Client: The target is a carrier domain-containing protein from Bacillota, possibly just one domain of it: MQEIKEIKNEIRSYMKENFLFGYKDDELLDDTSFLEIGVLDSTGIMELVAFLEREFKISVLDEEIIQENLDSIDLISDYLLKKLA

The starting design is a nanobody, numbered sequentially along its chain, as the target is: QVQLQESGGGLVQPGGSLRLSCAASGSSFSINNMGWYRQVPGKERELVATILPSGTTLFADSARGRFTISRGNAKNTVYLQMNNLKPEDTAVYYCWSKPPYSSDDRTWGQGTQVTVSS

The predicted pose of the binder on its target:
Amino acid sequence: MQEIKEIKNEIRSYMKENFLFGYKDDELLDDTSFLEIGVLDSTGIMELVAFLEREFKISVLDEEIIQENLDSIDLISDYLLKKLA
Amino acid sequence: QVQLQESGGGLVQPGGSLRLSCAASGSSFSINNMGWYRQVPGKERELVATILPSGTTLFADSARGRFTISRGNAKNTVYLQMNNLKPEDTAVYYCWSKPPYSSDDRTWGQGTQVTVSS
């Protein structure tokens, strides 16, 4: 059976492959703010949203594109738990 | 599009086990997210477990480690195995189904009562 840890690992892999060139695994914590480390701009946020919609088959509404939902692996996973259920 | 019928609820002593079943009819079972909510009278429904078409499972903290969820696509059925039951697990358990890309399109079953009594 898969768990929330596997979802977090998928998000982590996506971020490392698309935004975090040169980062080591131990440098991206589940609560690390993407905005504070400077890896997301407005284009990057929309690419992240498209990935989430595609990977998890959800619809991300415009009003849901906010830091409280998307600014870390933990926040995204909490958001996904709500959207998936 | 889908109709859900729960079964397997009942009375059990603390520490006991129950297996809930949710039979689905309709054409969308294999592509929908499935899961369980529970409701204590006077409180809002709370998520227990989710299972995706891929087989990925997600659990509320209260259920993690004690419950497992599975889906049998050949039987169009979702199962919730509940072990080490506690009095606080007493609730009506509702099966639900949610199509892909939905914001609010959940279908609910009728509910099955689980009572854990010391």

How does it sit?

Consultant: Every structure and binding verdict here comes from computation rather than measurement. The nanobody gathers around the end of the target chain. Binder L47, W96 and K98 rest against target A85, while binder N33, K98 and R106 hydrogen-bond to the backbone along target K83 to A85. In CDR3, Y101 lies against target K57 and I58. In CDR2, L58 meets target I7 and L81, and T56 and T57 reach the target's first residues.

Client: Binder S103, in CDR3, only grazes target S59, L61 and K83. What's the predicted binding outcome of S103N?

Consultant: An improvement, and this design becomes the current lead. N103 hydrogen-bonds to target K83 and the S59 backbone, and rests on L61. The longer amide probably reaches partners that serine cannot. Elsewhere, binder T56 shifts its packing from target Q2 to E3, and binder R64 meets target M1.

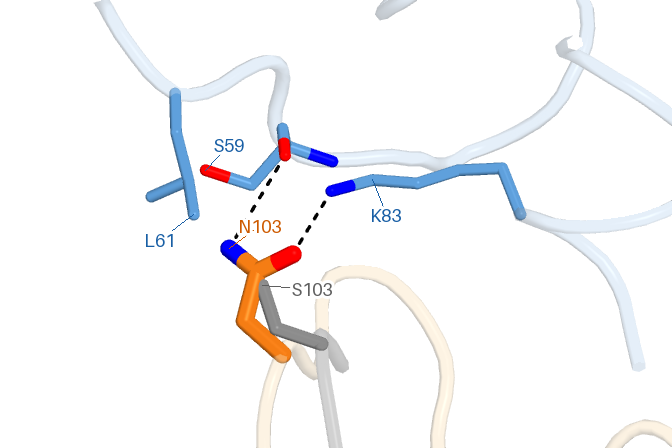
S103N beside target S59, L61 and K83, with the old side chain gray, the new one orange and target residues blue. Throughout, dashed lines are the polar contacts of just the one model drawn; only those that persist from model to model count as bonds in the text.

Client: Binder N33, in CDR1, hydrogen-bonds to the backbone of target L84. Is binding gained or reduced with N33R?

Consultant: Sharply reduced, by prediction. The variant has no reliable placement on the target, so its contacts are unknown. Arginine may be too long for a spot where a short amide reaches the backbone.

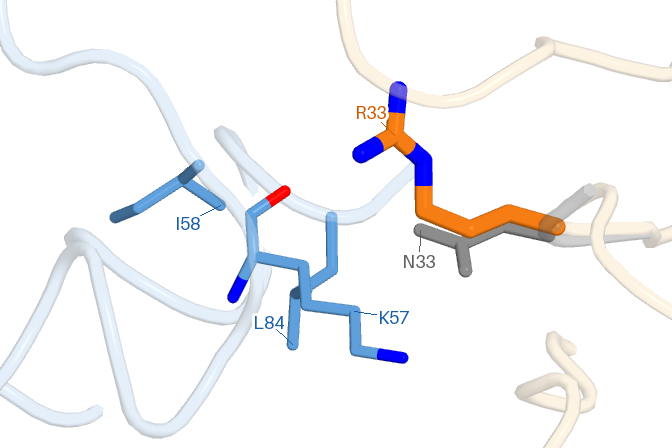
N33R laid onto the earlier design's pose, near target K57, I58 and L84.

Client: Binder N103 now links target S59, L61 and K83. In your view, is N103F a gain or a loss?

Consultant: Seemingly a large loss in predicted binding. No convincing complex emerges. A phenyl ring cannot make the amide's hydrogen bonds, and its bulk may also be hard to accommodate.

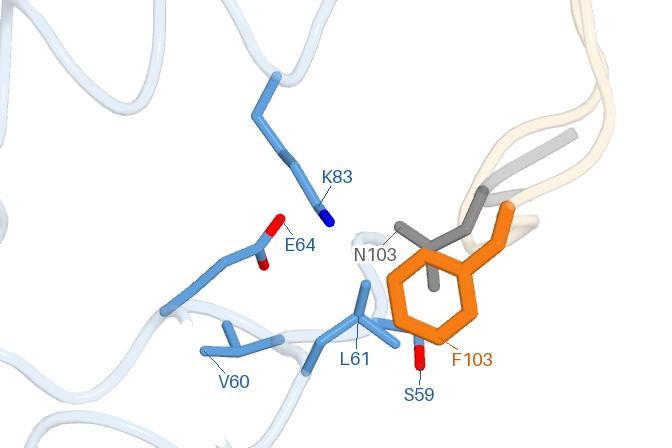
N103F overlaid on the earlier design's pose, with target S59, V60, L61, E64 and K83.

Client: Binder Y101 pairs backbone to backbone with target K57 and lies against K57 and I58. Any binding penalty from Y101T?

Consultant: Yes, a heavy predicted penalty, and the nanobody's position becomes uncertain. Threonine keeps a hydroxyl but offers much less surface, so the missing ring is a plausible cause.

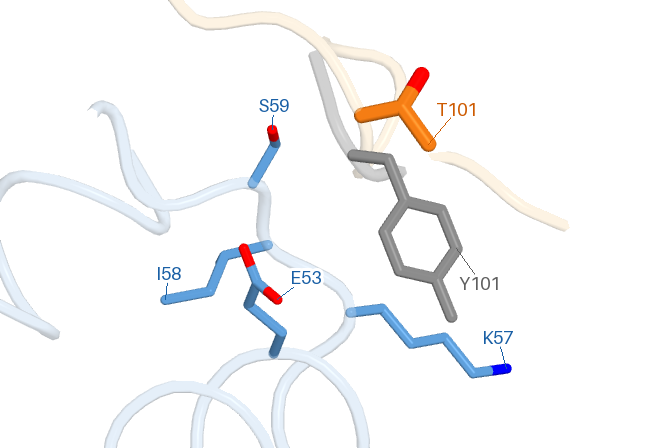
Y101T placed on the earlier design's pose, near target E53, K57, I58 and S59.

Client: Binder W96, at the base of CDR3, rests against target A85. What's the outcome of W96M?

Consultant: A reduction in predicted binding. M96 only brushes A85. Binder T50 picks up that target residue, binder L58 trades target E3 and I7 for L84, and binder N103 loses its bond to target S59. The broad indole seems to support the seating of the whole interface in a way that flexible methionine does not.

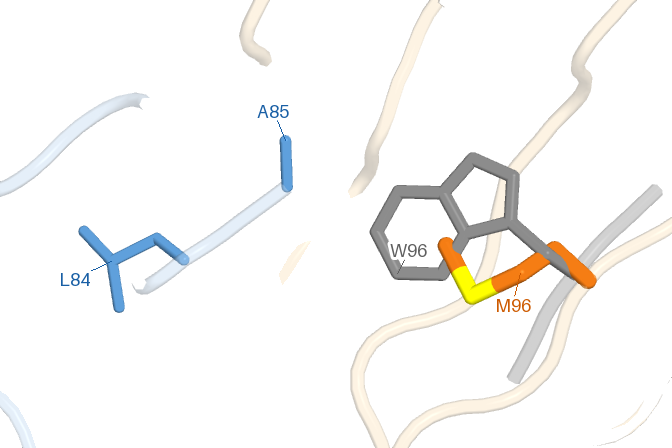
W96M beside target L84 and A85.

Client: Binder T57, in CDR2, makes only glancing contact with target E3 in the current lead. Is binding gained or reduced with T57Q?

Consultant: Gained, as modelled, so the current lead now carries S103N and T57Q. Q57 also just skims target E3, and the contacts don't explain the improvement.

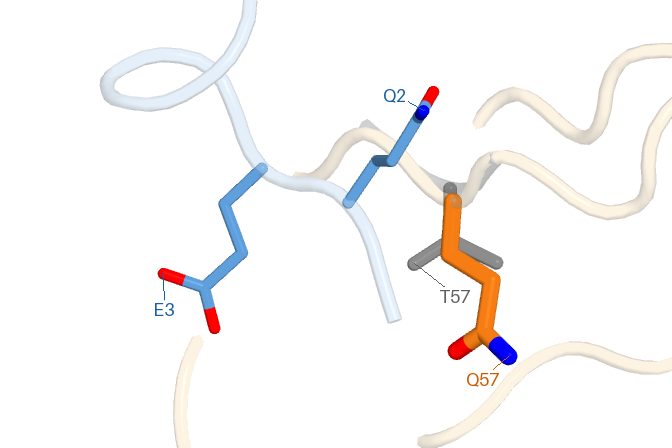
T57Q beside target Q2 and E3.

Client: Back to binder N103, with its hydrogen bonds to target S59 and K83. Would you call N103M a gain or a loss?

Consultant: A large loss, going by the prediction, with no dependable docking arrangement. Methionine might suit the greasy target L61, but it is a poor hydrogen-bonding partner, which probably matters more here.

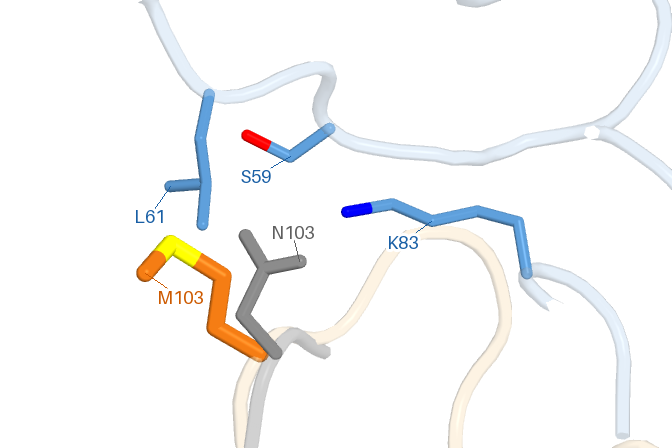
N103M laid onto the earlier design's pose, with target S59, L61 and K83.

Client: The same asparagine also leans on target L61. Any binding penalty from N103V?

Consultant: Yes, a penalty is predicted. V103 keeps the L61 contact but loses both hydrogen bonds. Binder K98 gains contact with target A85, binder P100 meets target K57, and the binder's Y101 backbone bonds to target S59. Those additions apparently don't repay the loss of the amide.

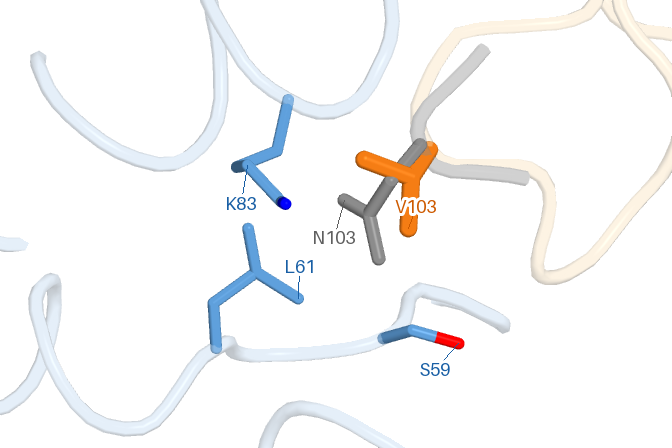
N103V beside target S59, L61 and K83.

Client: Binder Y101 covers target K57 and I58. What's the binding outcome of Y101N?

Consultant: A computed reduction. N101 keeps the backbone pairing and packing with target K57, but exchanges packing against I58 for a hydrogen bond to its backbone. That bond may partly compensate for the ring, which would explain why asparagine fares less badly than threonine.

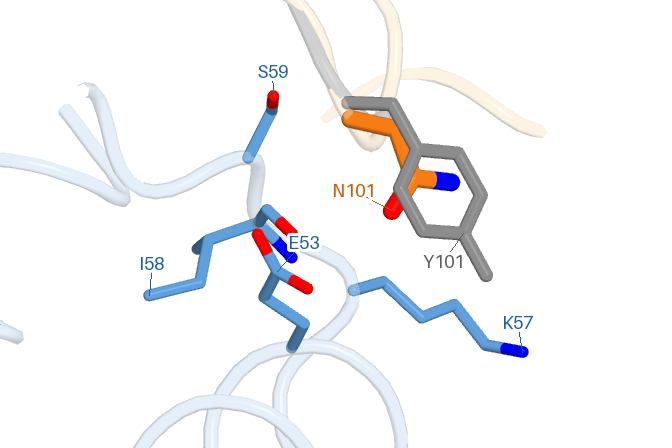
Y101N beside target E53, K57, I58 and S59.

Client: Binder L52, in CDR2, is only just in contact with target L84. Is binding gained or reduced with L52R?

Consultant: Greatly reduced, the prediction says, and no trustworthy binding mode remains. So light a contact hardly explains that. Perhaps a long, charged side chain is difficult to fit beside the target's leucine.

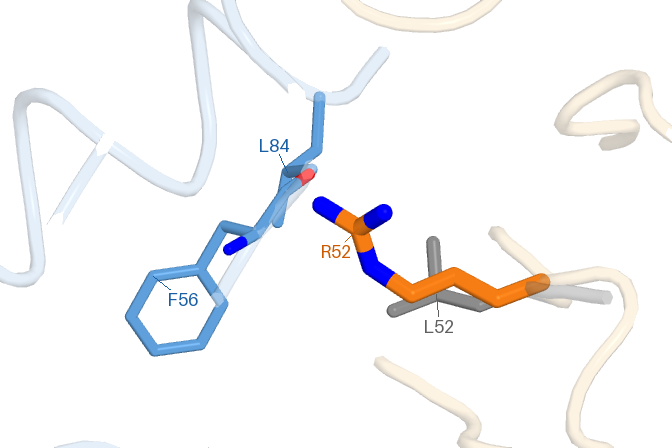
L52R overlaid on the earlier design's pose, near target F56 and L84.

Client: Binder N103 bonds to both target K83 and the S59 backbone. Is the N103D variant a gain or a loss?

Consultant: Seemingly a loss for modelled binding. D103 forms a salt bridge with target K83 and still touches L61, but the S59 bond is gone. Aspartate has nearly asparagine's shape without its hydrogen-bond donor, which suggests that donating to the backbone is worth more here than pairing charges.

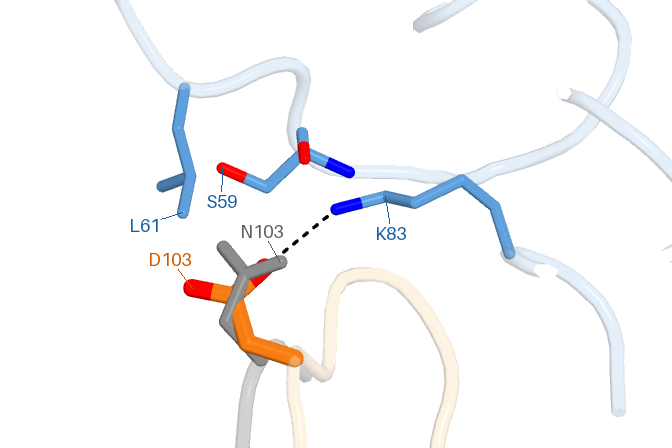
N103D beside target S59, L61 and K83.

Client: Take binder Y101 again, lying along target K57 and I58. Any penalty from Y101V?

Consultant: Yes, a severe one in predicted binding. V101 retains the backbone pairing with target K57 and touches K57 and S59, but no longer I58. Binder R106 also loses its packing against target A85. A short, branched side chain probably cannot cover the surface that the ring does.

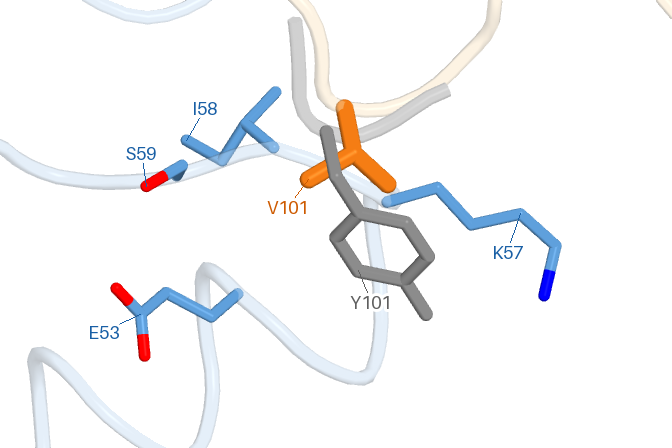
Y101V beside target E53, K57, I58 and S59.

Client: Binder L58 nestles against target E3, I7 and L81. What does L58P do to binding?

Consultant: A large reduction is expected, and the complex can't be placed with any certainty. Proline shortens the hydrophobic reach toward the target's helices and removes a backbone NH, so it may harm both the packing and the shape of the binder's strand.

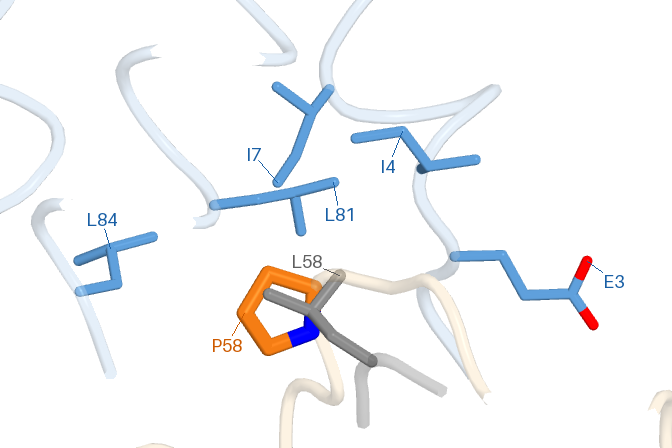
L58P placed on the earlier design's pose, with target E3, I4, I7, L81 and L84.

Client: Binder N33 has that bond to the target's L84 backbone. Is binding gained or reduced with N33E?

Consultant: Reduced by a wide margin in the prediction, leaving no clear docking geometry. Glutamate is longer, charged and unable to donate a side-chain hydrogen bond, any of which could spoil a close approach to the backbone.

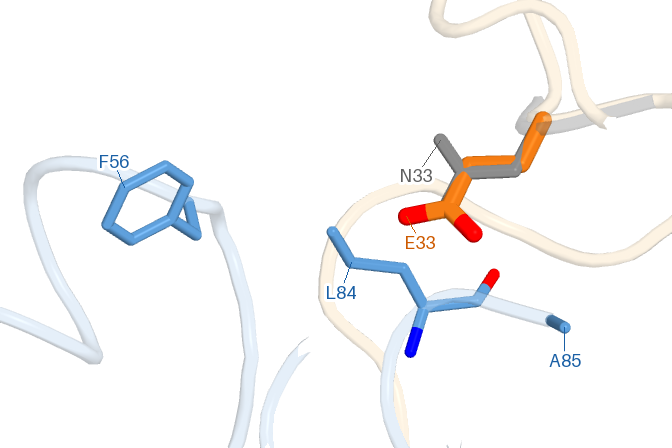
N33E laid onto the earlier design's pose, near target F56, L84 and A85.

Client: And N33L, replacing that same partner of target L84 with something uncharged and of similar size: a gain or a loss?

Consultant: Seemingly a large loss in computed binding, again without a credible complex. With arginine and glutamate also faring badly, the likely requirement is a side chain that is both short and polar.

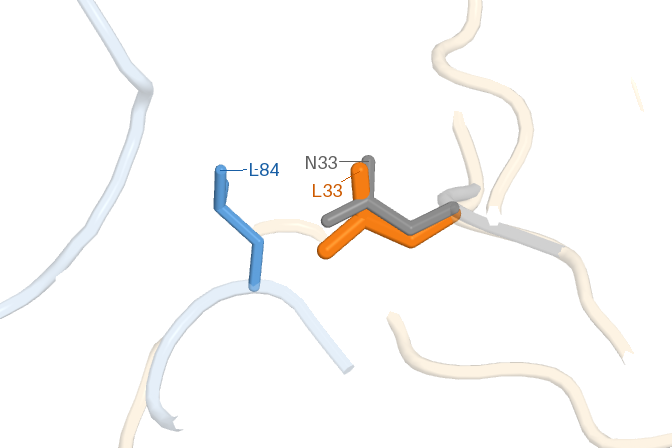
N33L overlaid on the earlier design's pose, near target L84.

Client: Binder N103 sits on target L61 while bonding to S59 and K83. Any binding penalty from N103H?

Consultant: Yes, a modelled penalty. H103 keeps the target L61 contact and the K83 bond, and binder K98 gains packing against target A85. The bond to the target's S59 backbone is missing, however, as with valine and aspartate. Histidine can donate, but its ring may present the donor in the wrong place.

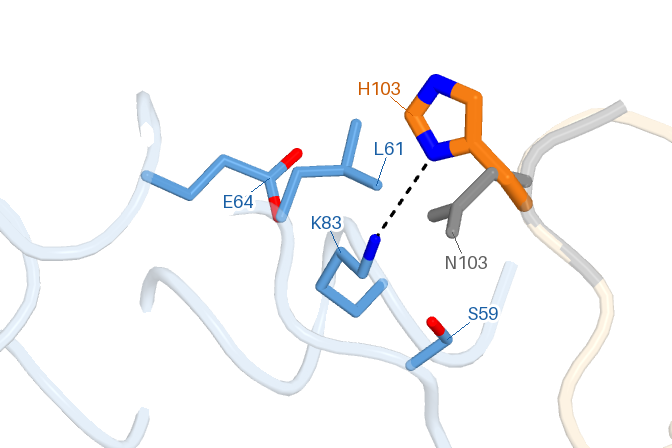
N103H beside target S59, L61, E64 and K83.

Client: Binder K98, in CDR3, hydrogen-bonds to the backbone of target K83 and A85. What's the binding outcome of K98Y?

Consultant: A steep predicted reduction, with no well-defined placement. Lysine's flexible, positive tip can serve several backbone oxygens where a helix ends. A rigid, neutral tyrosine probably cannot take over that job.

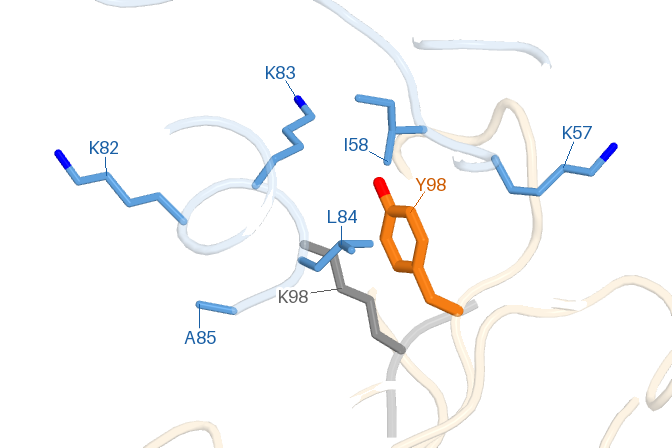
K98Y placed on the earlier design's pose, with target K57, I58 and K82 through A85.

Client: Binder T56, in CDR2, has no consistent target contact in the current lead. Is binding gained or reduced with T56S?

Consultant: Neither; predicted binding is about the same, and the swap isn't carried forward. S56 touches target Q2, but this edge of the interface seems to care little about losing a methyl group.

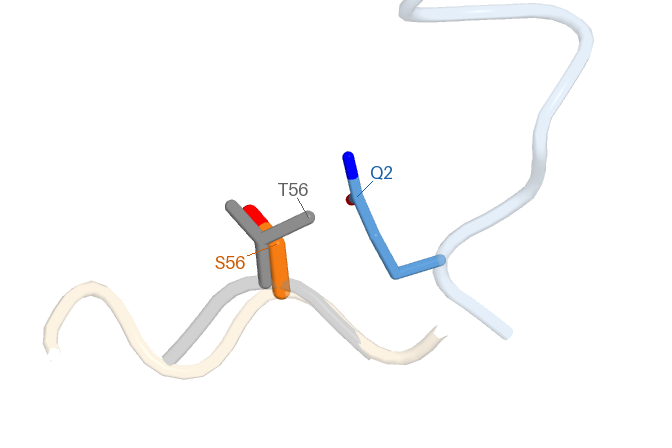
T56S beside target Q2.

Client: Binder Y101 has its backbone bond to target K57 and its contacts with K57 and I58. Is Y101E a gain or a loss, in your view?

Consultant: A large predicted loss. E101 keeps those same contacts and binder K98 gains packing against target A85, but binder N103 loses its bond to target S59. The contacts only partly explain so large a drop. Losing the aromatic surface and bringing negative charge near target E53 may both contribute.

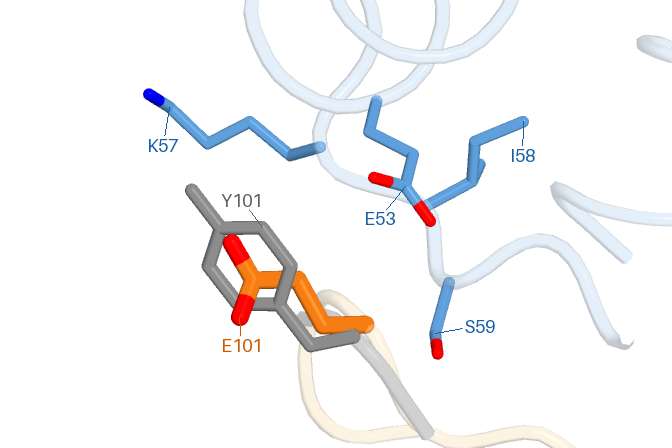
Y101E beside target E53, K57, I58 and S59.

Client: Which design comes out best overall?

Consultant: The one carrying S103N and T57Q. Its predicted binding is far better than the starting design's, though confidence in the modelled interface is only moderate. Its sequence is: QVQLQESGGGLVQPGGSLRLSCAASGSSFSINNMGWYRQVPGKERELVATILPSGTQLFADSARGRFTISRGNAKNTVYLQMNNLKPEDTAVYYCWSKPPYSNDDRTWGQGTQVTVSS

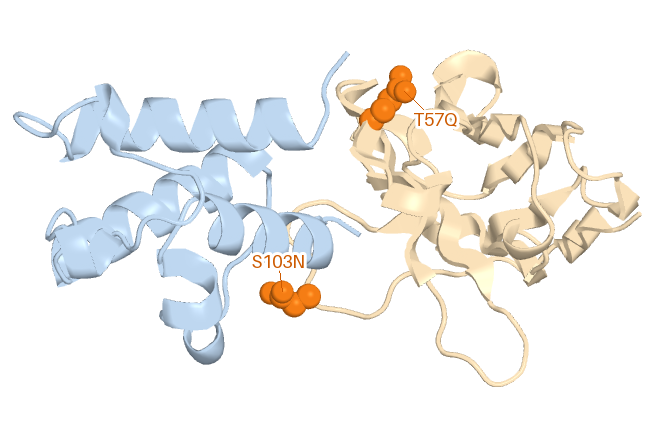
The whole final complex, with the target pale blue, the binder pale orange and the side chains changed by S103N and T57Q as orange spheres.

Client: So what does this target want from a binder?

Consultant: The predictions favor well-placed hydrogen bonds to its exposed backbone, supported by packing. At the target's K83 to A85 tail, that means a short amide at binder position 33, lysine at 98 and a broad tryptophan at 96. Binder L47 and R106 also touch the tail, though no swap tests them.

Along the target's K57 to L61 loop, they favor tyrosine at binder 101, probably for its ring, and asparagine at 103, the only residue tried there that bonds to both target K83 and the S59 backbone. Binder L58 supplies hydrophobic contact with target I7 and L81. Glutamine is preferred to threonine at binder 57 for unclear reasons, while 56 accepts threonine or serine.

On the binder, the predictions argue against charged or hydrophobic replacements at 33, smaller or acidic side chains at 101, and hydrophobic ones at 103, especially phenylalanine and methionine. They also disfavor arginine at 52, proline at 58, methionine at 96 and tyrosine at 98. Even a new salt bridge, as at binder 103, can be a poor trade when it costs a hydrogen bond to this target's backbone.